The target is an iron ABC transporter substrate-binding protein from Pseudomonas.

Target sequence: MKYCWIALALLLGACARTPSPEQQAEQQLWEQQLITHIQLFKFYPANAQAQGLEGQVNIEFVIDAHGNLLRQRVISHSGSELFVAAVQASLPAASPMPAPPASVLEDGEVEVRAPFVFCLTPSCAG

Starting minibinder: PPHHSKYPPSRRARLIIIIELIIEILRRAEILRRQGRISEEDRIEIIIFLIIVLINYIERENQGYREEQQ

All structures here are computed rather than measured, and every effect on binding reflects a prediction model's assessment of the interface.

The first design makes the substitution R37Y in the starting binder, which serves as the template until another design outranks it. Arg37 sits in the loop between the binder's two helices and forms a salt bridge with the target's Glu81. With tyrosine there, the design is far less likely to bind, by the model. No reliable complex is predicted, so any explanation is an inference: the lost charge pair may matter, or tyrosine itself may fit poorly.

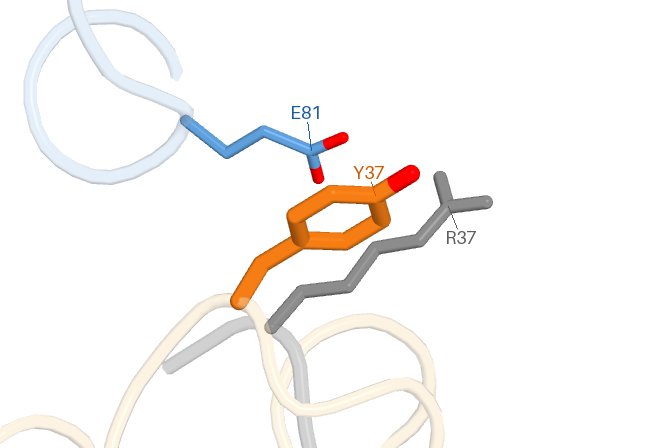
R37Y overlaid on the template's pose near Glu81, with the old side chain in gray, the new one in orange and the target's residues in blue. Here and below, any dashes link polar atoms that lie close in one sampled model; a bond that most other predictions lack is treated as absent in the text.

P9Y+E41H changes two peripheral binder residues. Pro9, in the N-terminal loop, grazes the target's Asp64 and Asn68, while Glu41 in helix 2 just reaches its Asn47. The pair ranks far worse, and the model cannot place the binder with confidence. Such light contacts do not explain so large a drop, and the blame cannot be assigned to either substitution.

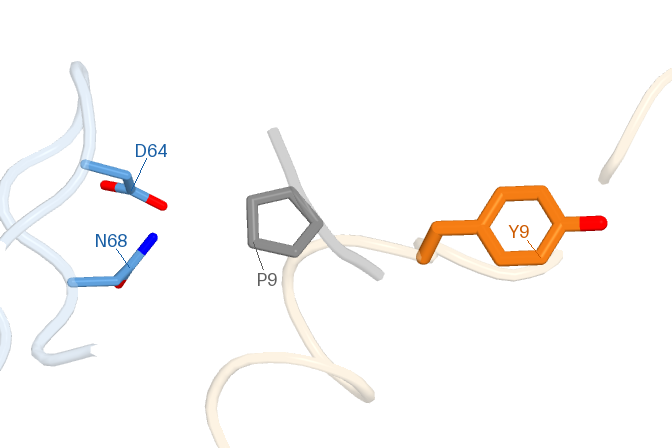
P9Y laid onto the template's pose, beside target residues Asp64 and Asn68.

In I38L+I46M, two hydrophobic side chains change shape. The binder's Ile38, in the connecting loop, rests against the target's Leu82, and Ile46 in helix 2 meets the target's Phe43 and Ala85. The calculation strongly disfavors this design and gives no dependable binding mode. Both replacements are still nonpolar, which suggests that shape matters at one or both sites.

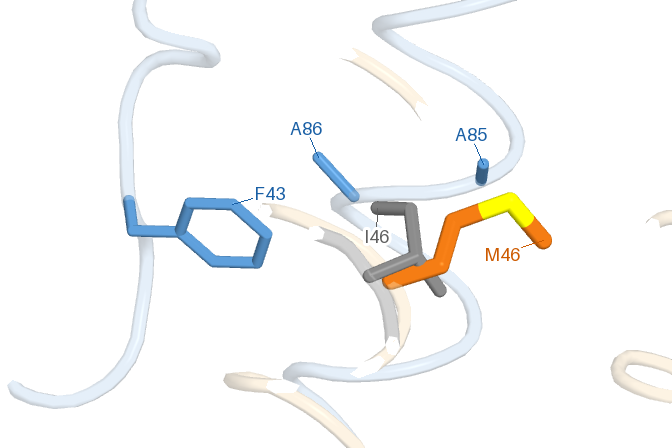
I46M on the template's pose, with the target's Phe43, Ala85 and Ala86.

L21A+I46V shortens a side chain on each binder helix. Leu21 in helix 1 lies against the target's Leu69, Gln72 and Pro92, while Ile46 covers its Phe43 and Ala85. Together the substitutions are expected to reduce affinity sharply. The binder's position becomes uncertain, perhaps because smaller side chains leave gaps in the interface.

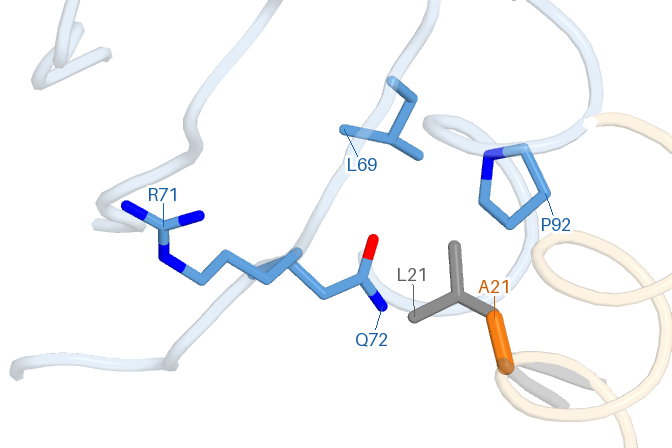
L21A superimposed on the template's pose, among target residues Leu69, Arg71, Gln72 and Pro92.

E41R reverses the charge of the binder's Glu41, which makes only glancing contact with the target's Asn47. This design ranks worse and has no trustworthy docked structure. The old contact offers little explanation, though a positive charge might upset the electrostatics at the start of helix 2.

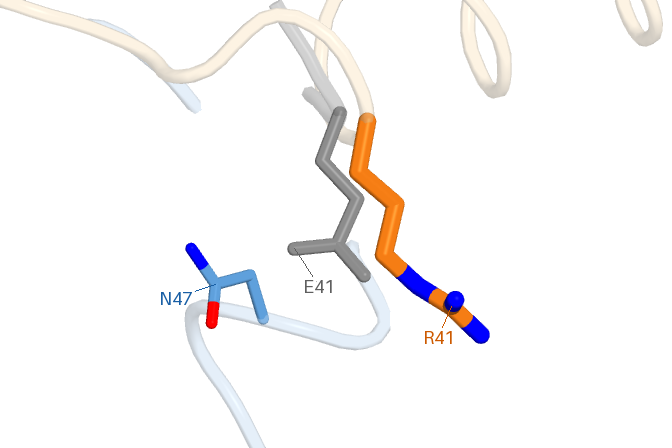
E41R next to the target's Asn47.

One position along, D42W replaces a binder aspartate that hydrogen-bonds to the target's Asn47 and leans on its Leu82. The substitution is predicted to be very harmful, leaving the complex unresolved. Tryptophan cannot accept a hydrogen bond as a carboxylate does, and it is probably too bulky for this spot.

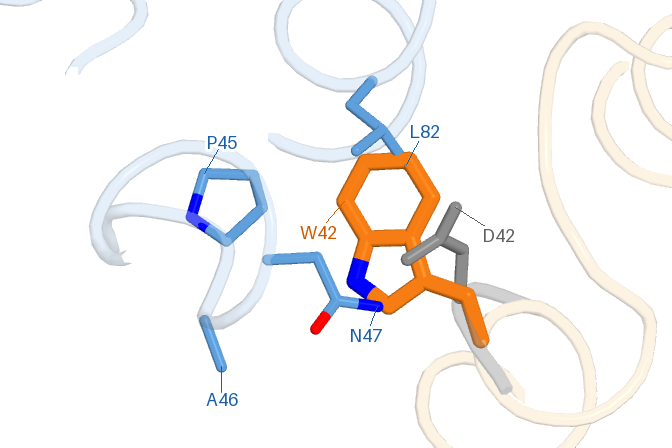
D42W set on the template's pose, with target residues Pro45, Ala46, Asn47 and Leu82.

E45Y alters the next turn of helix 2, where Glu45 lies against the target's Pro45 and hydrogen-bonds to the backbone of its Ala46. By the model, binding becomes much less likely, and no clear arrangement emerges. A carboxylate is a good partner for an exposed backbone NH at the start of a helix, a role tyrosine would probably struggle to fill.

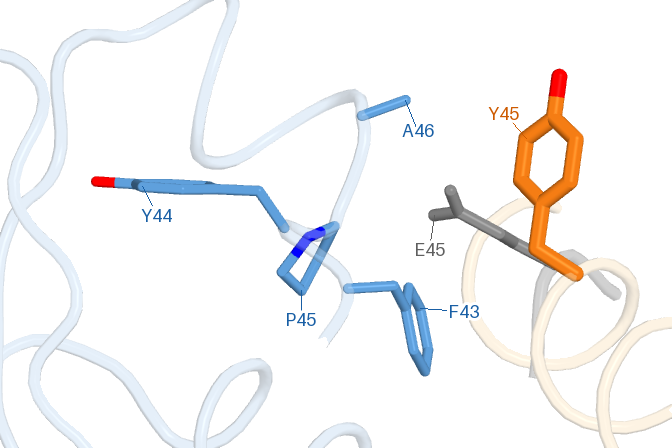
E45Y overlaid on the template's pose, along the target's Phe43, Tyr44, Pro45 and Ala46.

L21Q puts a polar side chain in helix 1, where Leu21 contacts the target's Leu69, Gln72 and Pro92. The calculation favors it, and this design becomes the template. Gln21 stays against Leu69 and adds hydrogen bonds to the target's Gln72 and the backbone of its Leu70. This stretch of target strand apparently offers polar groups that an amide can satisfy and leucine cannot.

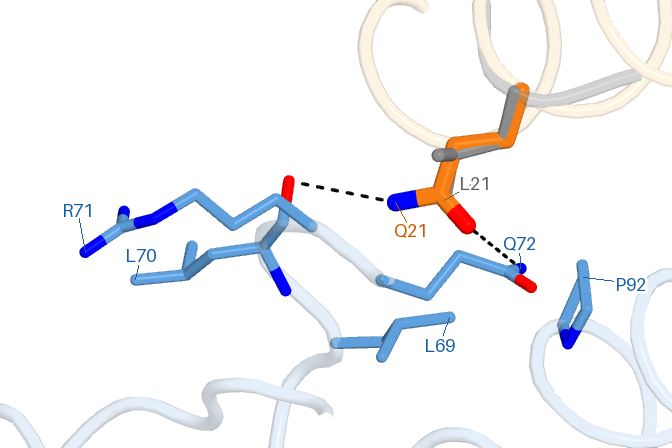
L21Q with target residues Leu69, Leu70, Arg71, Gln72 and Pro92.

With Gln21 in place, L50M changes the helix 2 leucine that sits on the target's Ala89. The result ranks far below the template, with no convincing placement of the binder. Branched leucine may cover the small alanine more snugly than a longer, more flexible methionine can.

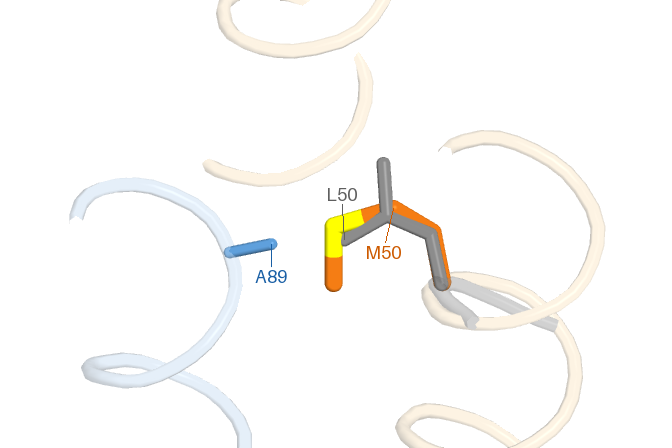
L50M opposite the target's Ala89.

P9L returns to the binder's N-terminal loop, where Pro9 now only brushes the target's Asp64. The substitution is expected to enhance affinity and is carried forward. Leu9 makes faint contact with the target's Asp64 and Leu70. A little extra hydrophobic contact or a freer loop backbone could be responsible, but these contacts are too slight to settle it.

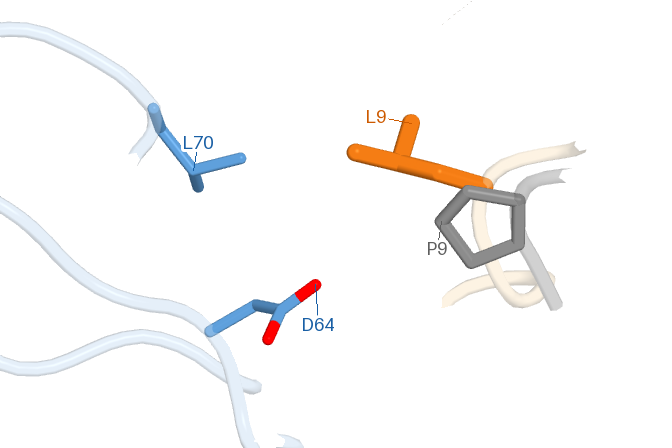
P9L near target residues Asp64 and Leu70.

D42T puts a small, neutral side chain in place of the binder's Asp42, still paired with the target's Asn47 and touching its Leu82. It is heavily disfavored by the calculation, which finds no reliable complex. Since both threonine and tryptophan fare badly, bulk alone is an unlikely explanation. The position seems to need aspartate's charge or hydrogen-bonding geometry.

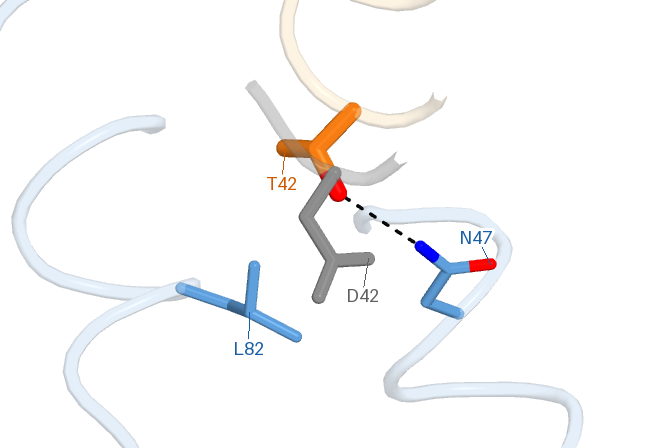
D42T with the target's Asn47 and Leu82.

L9V shortens the binder's Leu9, which skims the target's Asp64 and Leu70. This design is less likely to bind, by the model. Val9 has no consistent contact with the target, although the binder's Glu45 gains one with the target's Phe43. Leucine's longer reach may be what sets it apart from both valine and proline.

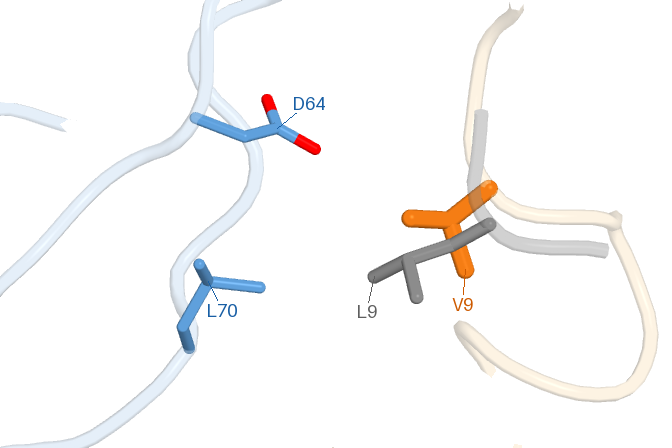
L9V shown with the target's Asp64 and Leu70.

F49Q removes an aromatic ring from the middle of helix 2, where Phe49 spans the target's Phe43, Ala89 and Ala93. A large loss of affinity is predicted, and the binding mode becomes doubtful. These target side chains are nonpolar, so glutamine would probably give up ring packing and bury an amide with nothing to bond to.

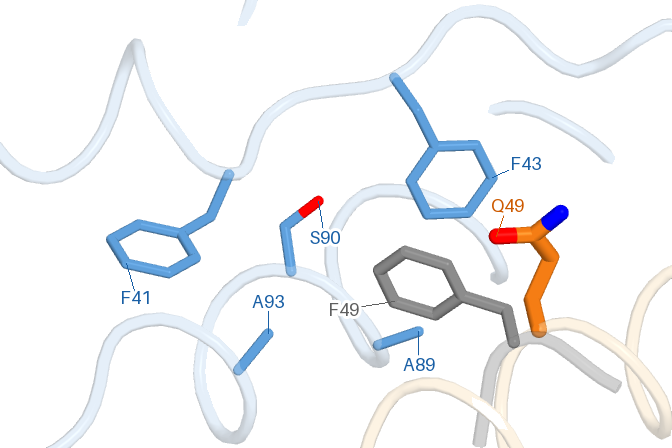
F49Q amid target residues Phe41, Phe43, Ala89, Ser90 and Ala93.

R28E flips a charge on helix 1, where Arg28 only just reaches the target's Gln88. The change is predicted to be helpful and joins the template. Glu28 hydrogen-bonds to Gln88, and the binder's Ile46 picks up a contact with the target's Leu82. The shorter glutamate seems well placed to accept a hydrogen bond from the glutamine amide.

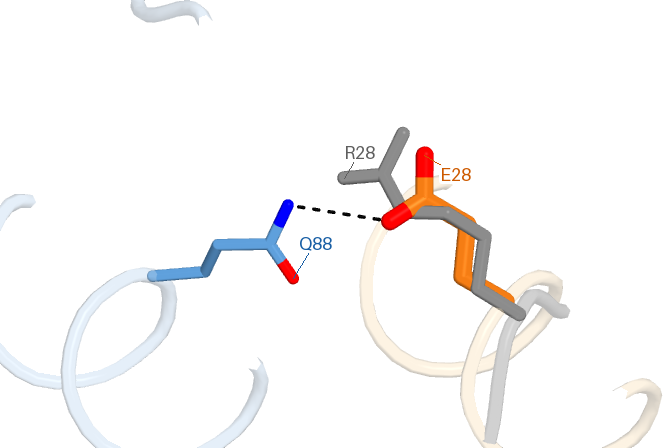
R28E beside the target's Gln88.

D42L+I46S makes one helix 2 position nonpolar and another polar. Asp42 bonds to the target's Asn47 and touches its Leu82, while Ile46 nestles among the target's Phe43, Leu82 and Ala85. The design ranks much worse and cannot be docked with any certainty. It probably sacrifices both a hydrogen bond and hydrophobic packing, though their shares cannot be separated.

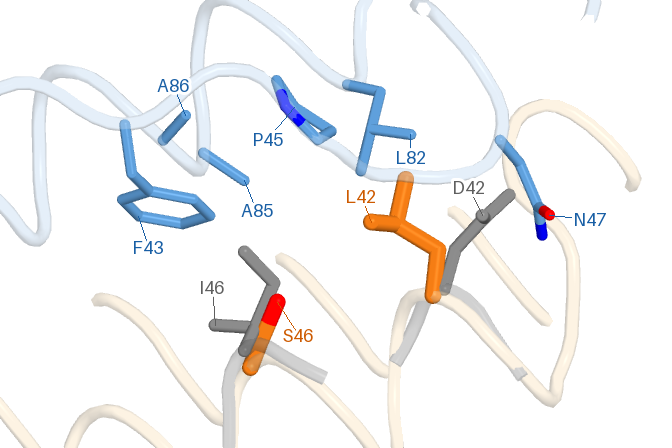
D42L+I46S on the template's pose, with target residues including Phe43, Asn47, Leu82 and Ala85.

I38V trims one carbon from the binder's loop residue Ile38, a partner of the target's Leu82. The calculation disfavors it. Val38 still meets Leu82, but the neighboring Arg37 loses its close packing with the target's Glu81. The full isoleucine may help seat the whole loop against the target.

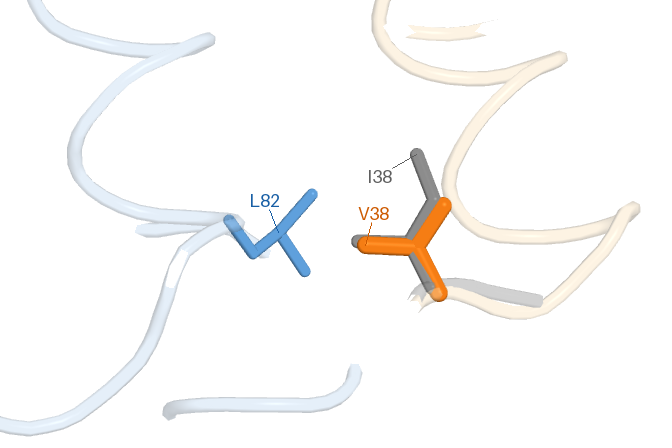
I38V against the target's Leu82.

R37F+Y57H changes the loop arginine that forms a salt bridge with the target's Glu81, along with a helix 2 tyrosine that lightly touches the target's Ser95. The combination ranks better and becomes the template. Phe37 lies against Glu81 without a charge pair, and His57 has no persistent target contact. Elsewhere, the binder's Ser5 and Lys6 now reach the target's Glu109 and Asp107, respectively. The binder's Gln21 gains a hydrogen bond to the backbone of the target's Leu69 and loses the one to Gln72, while Ile46 parts from the target's Leu82.

The salt bridge thus looks dispensable here, but neither substitution can take sole credit. The contrast with R37Y could reflect tyrosine's hydroxyl, the accompanying Y57H or the changed template.

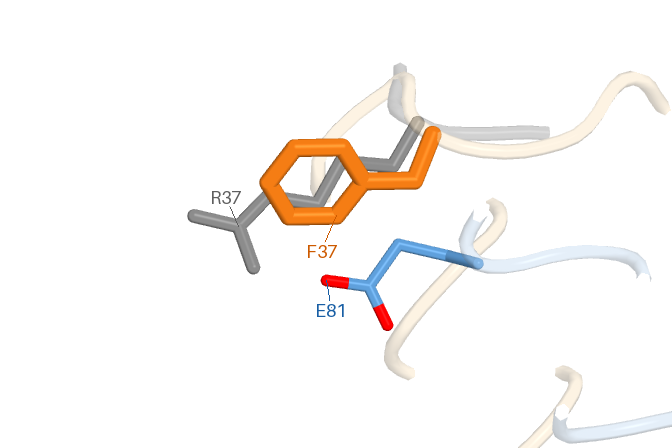
R37F next to the target's Glu81.

L32Y enlarges the helix 1 leucine that also contacts the target's Glu81. It is predicted to be harmless but no improvement, so the template keeps Leu32. Tyr32 touches the target's Glu81 and Val84, while the binder's Ser5 and Lys6 lose their contacts. There appears to be room for a ring, and the gains and losses may cancel.

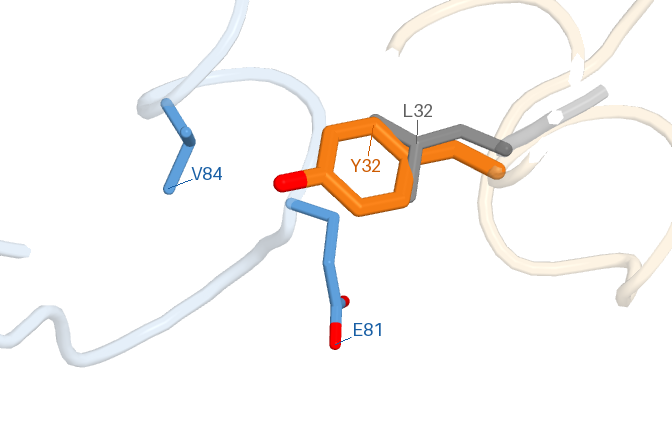
L32Y with target residues Glu81 and Val84.

V53W places a large ring system in helix 2, where Val53 fits against the target's Pro92 and Ala93. The model rates this design far less likely to bind and settles on no clear complex. Binder and target helices probably approach too closely here to accommodate tryptophan.

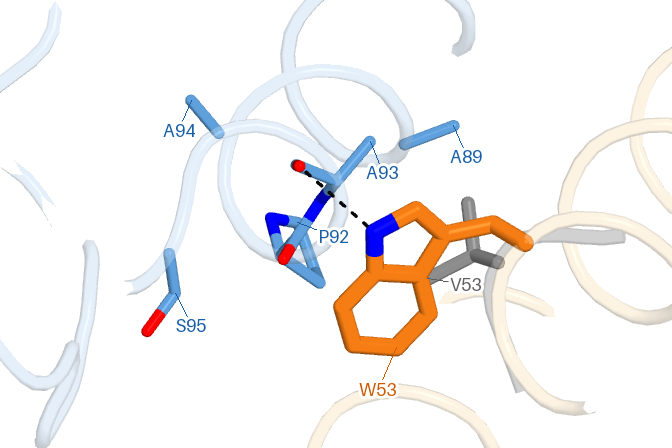
V53W laid onto the template's pose, near the target's Ala89, Pro92, Ala93, Ala94 and Ser95.

The best design overall carries P9L+L21Q+R28E+R37F+Y57H. It ranks far better than the starting binder, and its interface is predicted with confidence.

Final sequence: PPHHSKYPLSRRARLIIIIEQIIEILREAEILRRQGFISEEDRIEIIIFLIIVLINHIERENQGYREEQQ

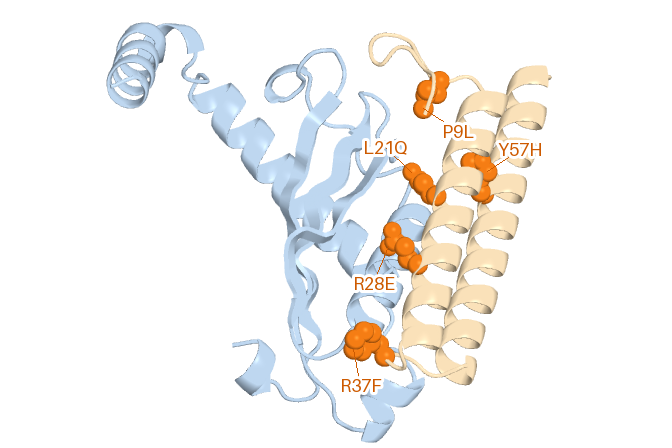
The final complex, with the target in pale blue, the binder in pale orange and the side chains that differ from the start as orange spheres.

Against this target, the predictions favor a closely fitted nonpolar face on binder helix 2. Ile46, Phe49, Leu50 and Val53 cover the target's Phe43, Ala85, Ala89, Pro92 and Ala93, with an aromatic ring preferred at 49, leucine at 50 and a compact side chain at 53. Beside that face, the binder's Asp42 and Glu45 supply carboxylates for the target's Asn47 and Ala46 backbone, and Ile38 rests on the target's Leu82.

On helix 1, the model prefers hydrogen-bonding partners: glutamine at 21 for the target backbone around Leu69 and Leu70, and glutamate at 28 for the target's Gln88. Leucine is the favored residue among those tried at binder position 9, position 32 accepts leucine or tyrosine, and Phe37 is supported only together with His57.

The predictions argue against replacing the acids at binder positions 42 and 45, making 49 polar, putting methionine at 50, crowding 53, shortening 38 or placing arginine at 41. Tyrosine at 37 also ranks poorly in the starting binder, as does every design that alters Ile46, though always alongside another substitution. Even conservative swaps among the nonpolar contacts can be costly in the model, so their shape deserves as much care as their hydrophobicity.